The target, an ImmA/IrrE family metallo-endopeptidase from Bacillota, poses a problem of mixed chemistry. Its binding site sets hydrophobic helical surfaces beside strands and loops bearing charged, polar and aromatic groups. A binder must cover the greasy surface without burying a charge or hydrogen-bonding group that has no partner. All structures here are models, and every binding outcome is a prediction drawn from them, not a measurement.

Target sequence: MTWIKEIVEGLIEVYKTRNVYEIIEILDIKLIRKEMRPGIKGRFLRDLFYNEYIYISNELSDEEEKVVIAHELGHAILHTNLNSSYYTENHLLNKDKIEYQANKFAAELLISNNIDFSTYDSMTIKEMSCILGVSERLIELKFK

Starting 64-residue minibinder: MTEKEALREIKKILAALEKVLPEPIVALAKVLAFRKFLEARKKGKDPEEAYEEVKEEFEELRSR

Computed backbone of the complex, before any changes:
Amino acid sequence: MTWIKEIVEGLIEVYKTRNVYEIIEILDIKLIRKEMRPGIKGRFLRDLFYNEYIYISNELSDEEEKVVIAHELGHAILHTNLNSSYYTENHLLNKDKIEYQANKFAAELLISNNIDFSTYDSMTIKEMSCILGVSERLIELKFK
Amino acid sequence: MTEKEALREIKKILAALEKVLPEPIVALAKVLAFRKFLEARKKGKDPEEAYEEVKEEFEELRSR
Repeated sequence: MTWIKEIVEGLIEVYKTRNVYEIIEILDIKLIRKEMRPGIKGRFLRDLFYNEYIYISNELSDEEEKVVIAHELGHAILHTNLNSSYYTENHLLNKDKIEYQANKFAAELLISNNIDFSTYDSMTIKEMSCILGVSERLIELKFK
Repeated sequence: MTEKEALREIKKILAALEKVLPEPIVALAKVLAFRKFLEARKKGKDPEEAYEEVKEEFEELRSR
């Protein structure tokens, strides 16, 4: 689905940033770091008063934290009627439509198109993962 | 009107749009609405003035 890519490209163009921490500030979304139950890495919440929250686990690496935030941003932007969603272990493999869309949003936001396209054509997904410092699944979501 | 109140009102307008517009259009409207609010605030407009600019631009979308 190319419309998610187009939304992300538009967001980057108008906000002049890919930085998830800057984007959540622009959108007035509160980031809350806390200890989460085993198996839960994050949560998106939109309450009855239109307040929006992203909760993230204290135990995430810097890379994984950005993935969770980018995924929950996908819900904030793409899914106006979603009130709550949890990000769990192996969540990038989730095939539910709404979750897949948030994963695609995260992949488009976090992986830059600035790298030489011919380089990508000559590399395996495993090689790209090592060079870019992101999971293989995120690369599959971006380029699939 | 405080900045928090203005941002909440913008979110209300956007929530109403989902009832009458396709998902891609609502997503685009969100990105543009917060951009417009931010730009108005950067030009020195108070939160109520900034909110009114967003409201005026996006209110007609509800009638489509």

The binder meets the target with two helices. Every substitution is made in the binder and judged against the baseline, the best design so far.

## Round 1

How does P24->G + V31->L + R35->Y, all in helix 2, affect binding?

Result: The variant is predicted to bind far more weakly. In the baseline, P24 rests on target W3, while V31 and R35 cover target V14 and Y15. The variant has no reliable placement. Glycine removes packing surface and the other two substitutions add or reshape bulk, so any of them could be responsible.

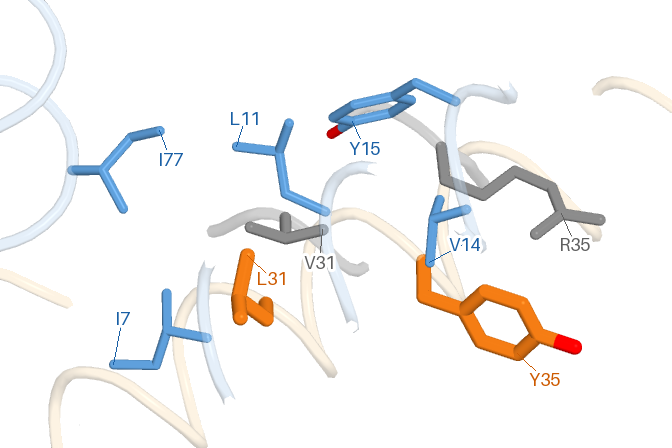
V31->L and R35->Y beside target L11, V14 and Y15, with old side chains gray, new ones orange and target residues blue. Throughout, dashed lines are the polar contacts of just the one model drawn; the text goes by what most predictions agree on, which may be fewer bonds.

## Round 2

What follows from K4->R + K12->R + P24->V?

Result: This set is expected to hurt badly. The binder adopts a different pose, losing the K4 salt bridge to target D28, K12 packing on target Y50 and P24 packing on target W3. None of the replacements finds a lasting partner, although both arginines preserve charge.

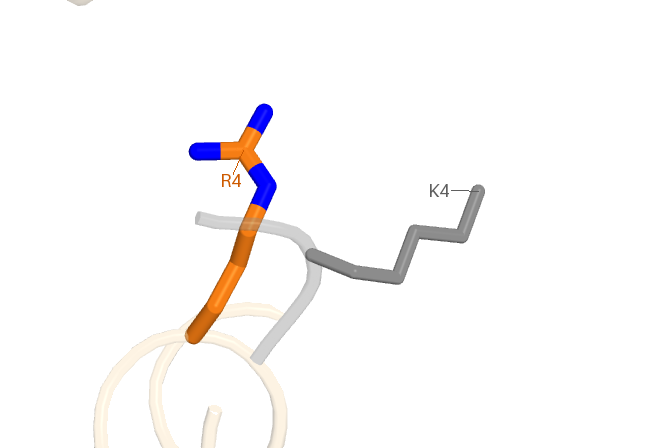
K4->R, with the old binder overlaid on the new pose and no target residue near enough to draw.

## Round 3

What is the effect of R8->K + K11->D + F34->Y?

Result: The combination is predicted to be strongly deleterious, and its pose is uncertain. Baseline K11 forms salt bridges with target D28 and E52, so an aspartate would probably be repelled there. The other substitutions alter R8, against target Y50, and F34, against target I26 and L27.

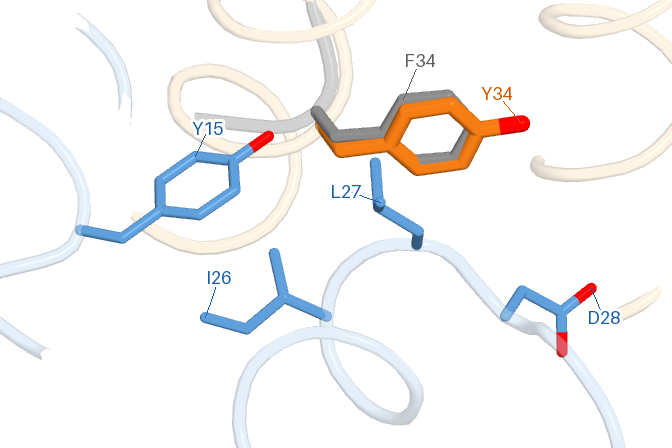
F34->Y near target I26 and L27, overlaid on the earlier pose.

## Round 4

How does K12->R + V31->I + R35->Q fare?

Result: This design is predicted to bind more tightly and becomes the baseline. I31 keeps valine's contacts with target L11, V14 and Y15 and also reaches target I77, which binder K30 stops touching. One extra carbon plausibly fills this hydrophobic patch better.

R12 stays on target Y50. Q35 still lies against target V14 and Y15, without arginine's hydrogen bond to the V14 backbone. Elsewhere, binder R8, K11 and E18 gain packing on target F49, E52 and N81, respectively. No substitution can take sole credit.

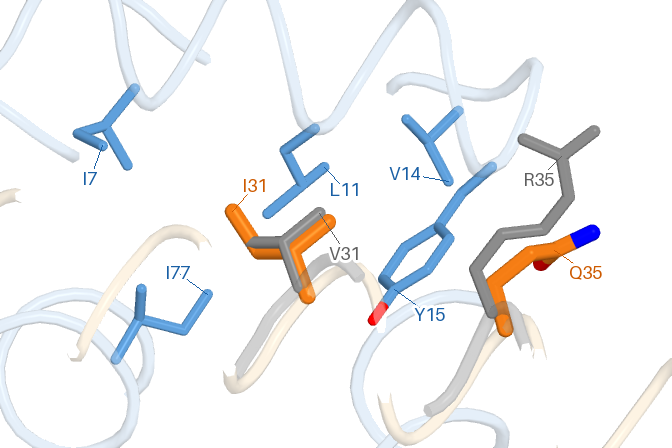
V31->I and R35->Q among target L11, V14, Y15 and I77.

## Round 5

What does L7->I + E23->V + A27->M do?

Result: Much weaker binding is predicted, with no dependable pose. L7 lies against target D28, and E23 only grazes the target. A27 fits against target I7 and I77, where methionine may be too long.

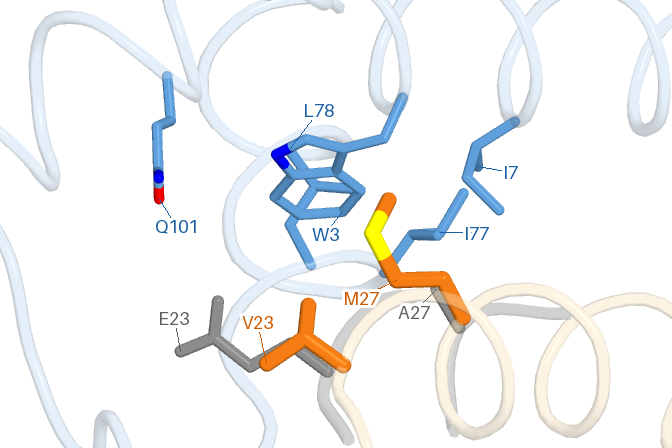
A27->M and E23->V near target W3, I7 and I77, overlaid on the earlier pose.

## Round 6

How does the binder respond to R8->Q + A27->R + L28->M?

Result: These substitutions are expected to hurt severely, and the model cannot settle on a placement. R8 normally leans on target F49, and L28 just brushes target I7. A27->R is a plausible culprit because it puts a large, charged group against the target's isoleucines.

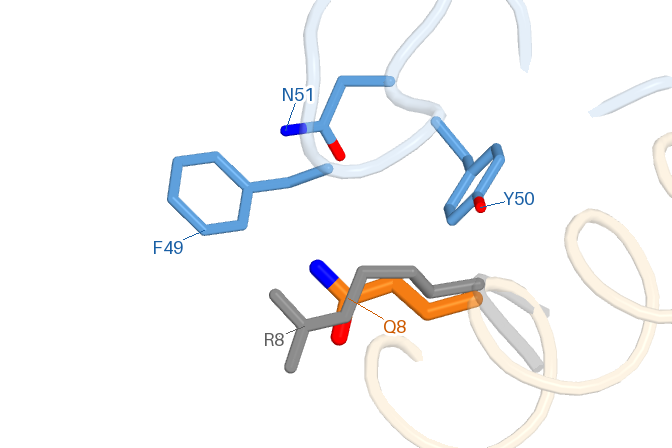
R8->Q near target F49 and Y50, overlaid on the earlier pose.

## Round 7

What comes of R12->F + F34->L + Q35->Y?

Result: The prediction is strongly deleterious. F12 keeps target Y50 and adds F49, while Y35 retains target V14 and Y15. L34 holds target L27 but loses I26, and binder E18 leaves target N81. These modest changes do not explain so large a drop.

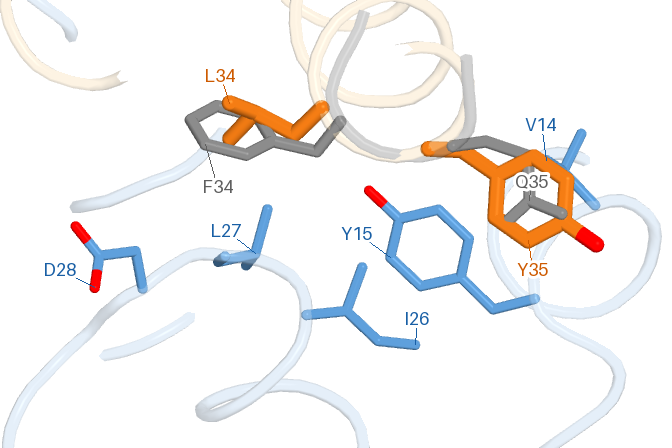
F34->L and Q35->Y beside target V14, Y15, I26 and L27.

## Round 8

What happens with A15->L + L28->I + I31->H?

Result: Binding is predicted to be far weaker, and no convincing pose emerges. Histidine brings a polar ring to the hydrophobic patch that I31 fills, probably a poor match. Leucine may also crowd target Y50, against which A15 sits.

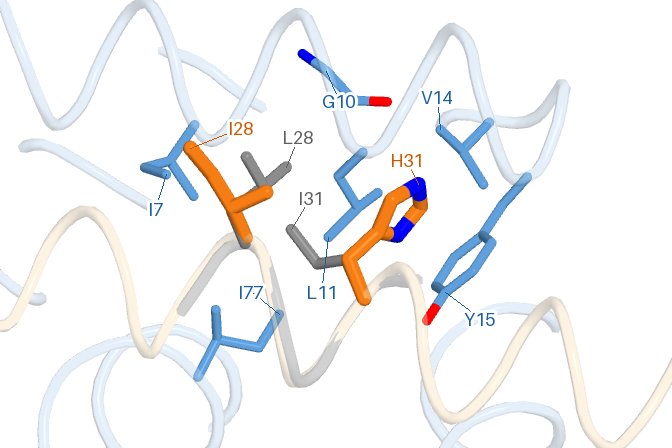
I31->H and L28->I near target I7, L11 and Y15, overlaid on the earlier pose.

## Round 9

How does K11->E + L14->Y + L28->M compare with the baseline?

Result: It is expected to hurt greatly. E11 gives up lysine's salt bridges to target D28 and E52 and pairs with target R46, while remaining near the like charge of E52. Y14 and M28 make no lasting contact.

The pose shifts, bringing binder E3 onto target Y15 but pulling L7, R8 and P24 off their target partners. As in round 3, charge reversal at position 11 is a likely contributor.

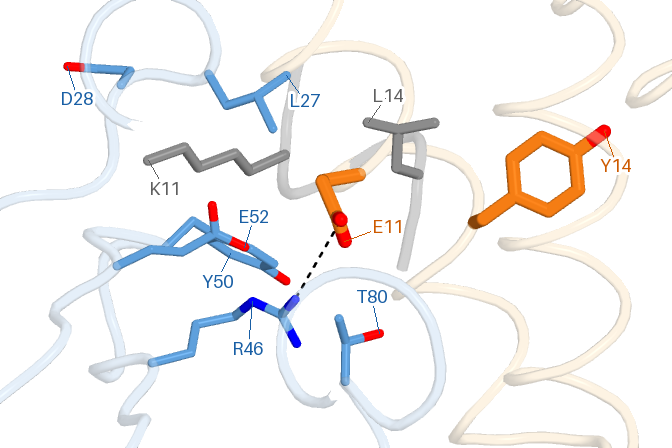
K11->E and L14->Y near target D28, R46, E52 and T80.

## Round 10

What is the outcome of E18->D + P24->I + L32->D?

Result: A large loss of binding is predicted, and the placement is unreliable. Baseline E18 touches target T80 and N81, P24 touches target W3, and L32 touches target V14. An aspartate beside that valine could be costly to strip of water. Again, the proline is replaced only alongside other changes.

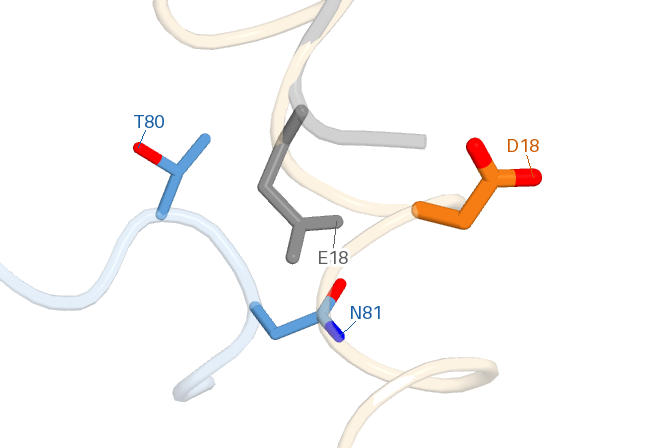
E18->D near target T80 and N81, overlaid on the earlier pose.

## Round 11

How does R8->Y + K30->Y + F34->I affect the complex?

Result: The trio is predicted to be highly deleterious, leaving the pose undetermined. K30 donates hydrogen bonds to target T80 and the A76 backbone, which a rigid tyrosine may not reproduce. The side chains facing target F49 and L27 change too, so the cause remains open.

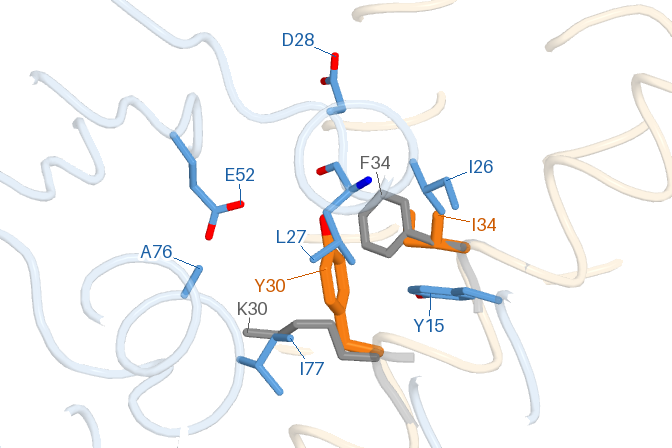
K30->Y and F34->I near target L27, A76 and I77, overlaid on the earlier pose.

## Round 12

What does R8->Y + L14->S + I31->A bring?

Result: The design is predicted to bind much more weakly and lacks a trustworthy pose. L14 hardly reaches target T80, but alanine at 31 would probably leave a gap against target L11, V14, Y15 and I77. R8->Y, shared with round 11, may also contribute.

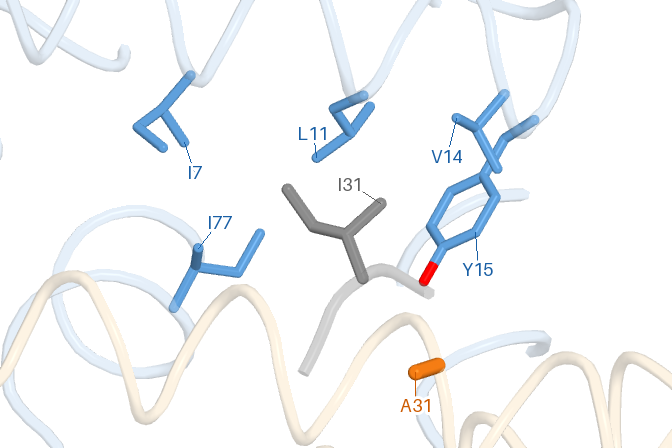
I31->A facing target L11, V14, Y15 and I77, overlaid on the earlier pose.

## Round 13

What follows from K11->S + E23->G + F34->Y?

Result: This combination is expected to hurt considerably. S11 only skims target Y50 and forfeits the salt bridges to target D28 and E52, suggesting that even a neutral replacement is costly. G23 has no stable contact, and Y34 keeps target L27 but not I26. Binder E18 takes over from K30 in hydrogen bonding to target T80.

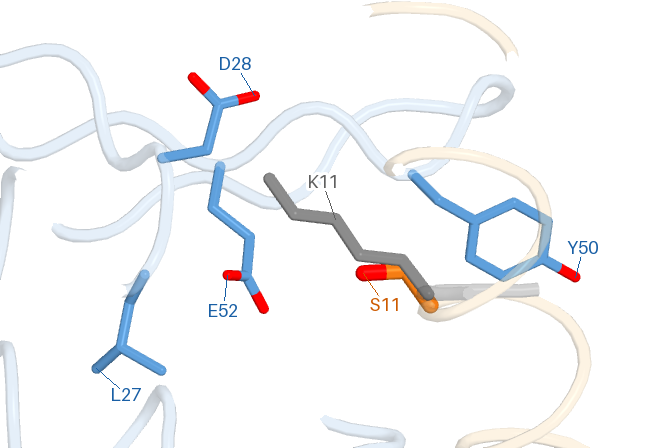
K11->S near target D28, Y50 and E52.

## Round 14

How does R12->N + L14->K + I31->H fare?

Result: Far weaker binding is predicted, with no credible placement. Asparagine shortens the side chain lying on target Y50, and lysine adds charge near target T80. I31->H recurs from round 8 with different companions, strengthening the suspicion that the patch disfavors a polar ring.

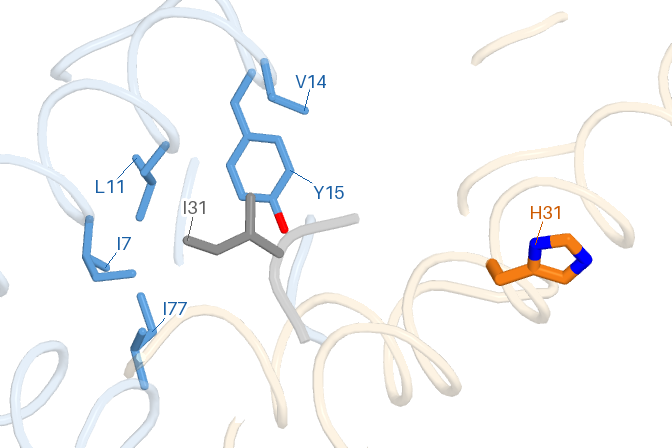
I31->H among target L11, V14, Y15 and I77, overlaid on the earlier pose.

## Round 15

What is the effect of L7->V + R8->K + F34->Y?

Result: The set is predicted to be strongly deleterious. V7 stays on target D28 and Y34 on target I26 and L27, but K8 scarcely meets target F49. Binder K11 loses packing on target E52, and I31 on target I77. These losses hardly account for the size of the decline. Tyrosine's hydroxyl may suit the hydrophobic surface poorly, though F34->Y never appears alone.

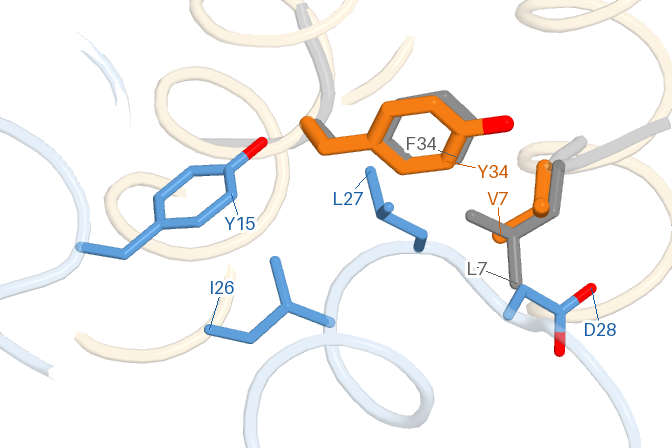
F34->Y and L7->V beside target I26, L27 and D28.

## Round 16

What comes of E18->G + E23->Q + F34->M?

Result: These substitutions are expected to help and are carried forward. Where E23 only grazed the target, Q23 packs against target W3 and hydrogen bonds to target Q101 and the L78 backbone. Its amide can donate hydrogen bonds, which a charged glutamate cannot.

G18 nearly loses touch with target T80 and N81, but binder A15 gains a backbone hydrogen bond to N81, K19 packs against N81, and V26 reaches T80. Removing the glutamate may let this target loop approach more closely.

M34 keeps only target L27, so contact from this position to target I26 appears dispensable. Binder K11 also loses target Y50, and K30 its hydrogen bond to target T80. The individual contributions remain unresolved.

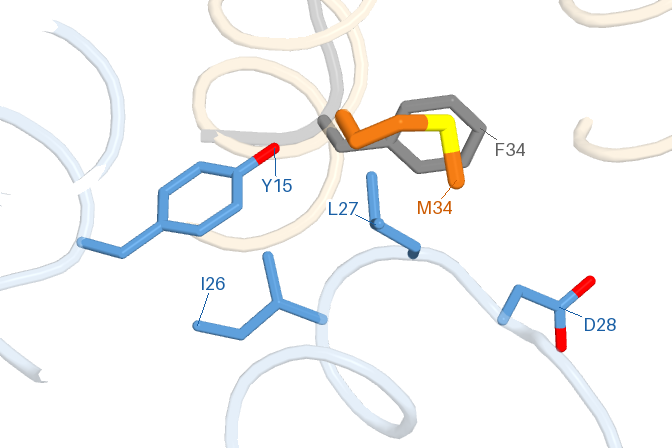
F34->M near target I26 and L27.

## What the target wants

The best design comes from round 16 and carries K12->R + E18->G + E23->Q + V31->I + F34->M + R35->Q. It is predicted to bind far more tightly than the start, with a confidently modeled interface.

Final sequence: MTEKEALREIKRILAALGKVLPQPIVALAKILAMQKFLEARKKGKDPEEAYEEVKEEFEELRSR

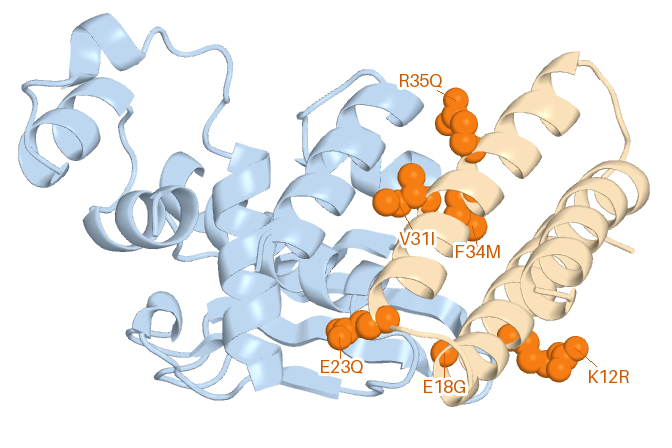
The final complex, with the target pale blue, the binder pale orange and side chains that differ from the start as orange spheres.

The predictions favor a closely fitted, hydrophobic helix 2: proline at 24 against target W3, a small residue at 27 against target I7 and I77, and isoleucine at 31 against target L11, V14, Y15 and I77. Binder L32, M34, Q35 and L38 extend that cover across target V14, Y15, I26 and L27.

Around this core, they favor lysine at 11 for target D28 and E52, lysine at 30 for target E52 and the A76 backbone, and glutamine at 23 for target Q101 and the L78 backbone. Binder R8, R12 and A15 lie against target F49 and Y50, and glycine is accommodated at 18.

They disfavor designs that remove the positive charge at 11, replace P24, enlarge A27, put histidine or alanine at 31, or place tyrosine at 34 or 35. Each of these preferences is an inference from substitutions made in groups.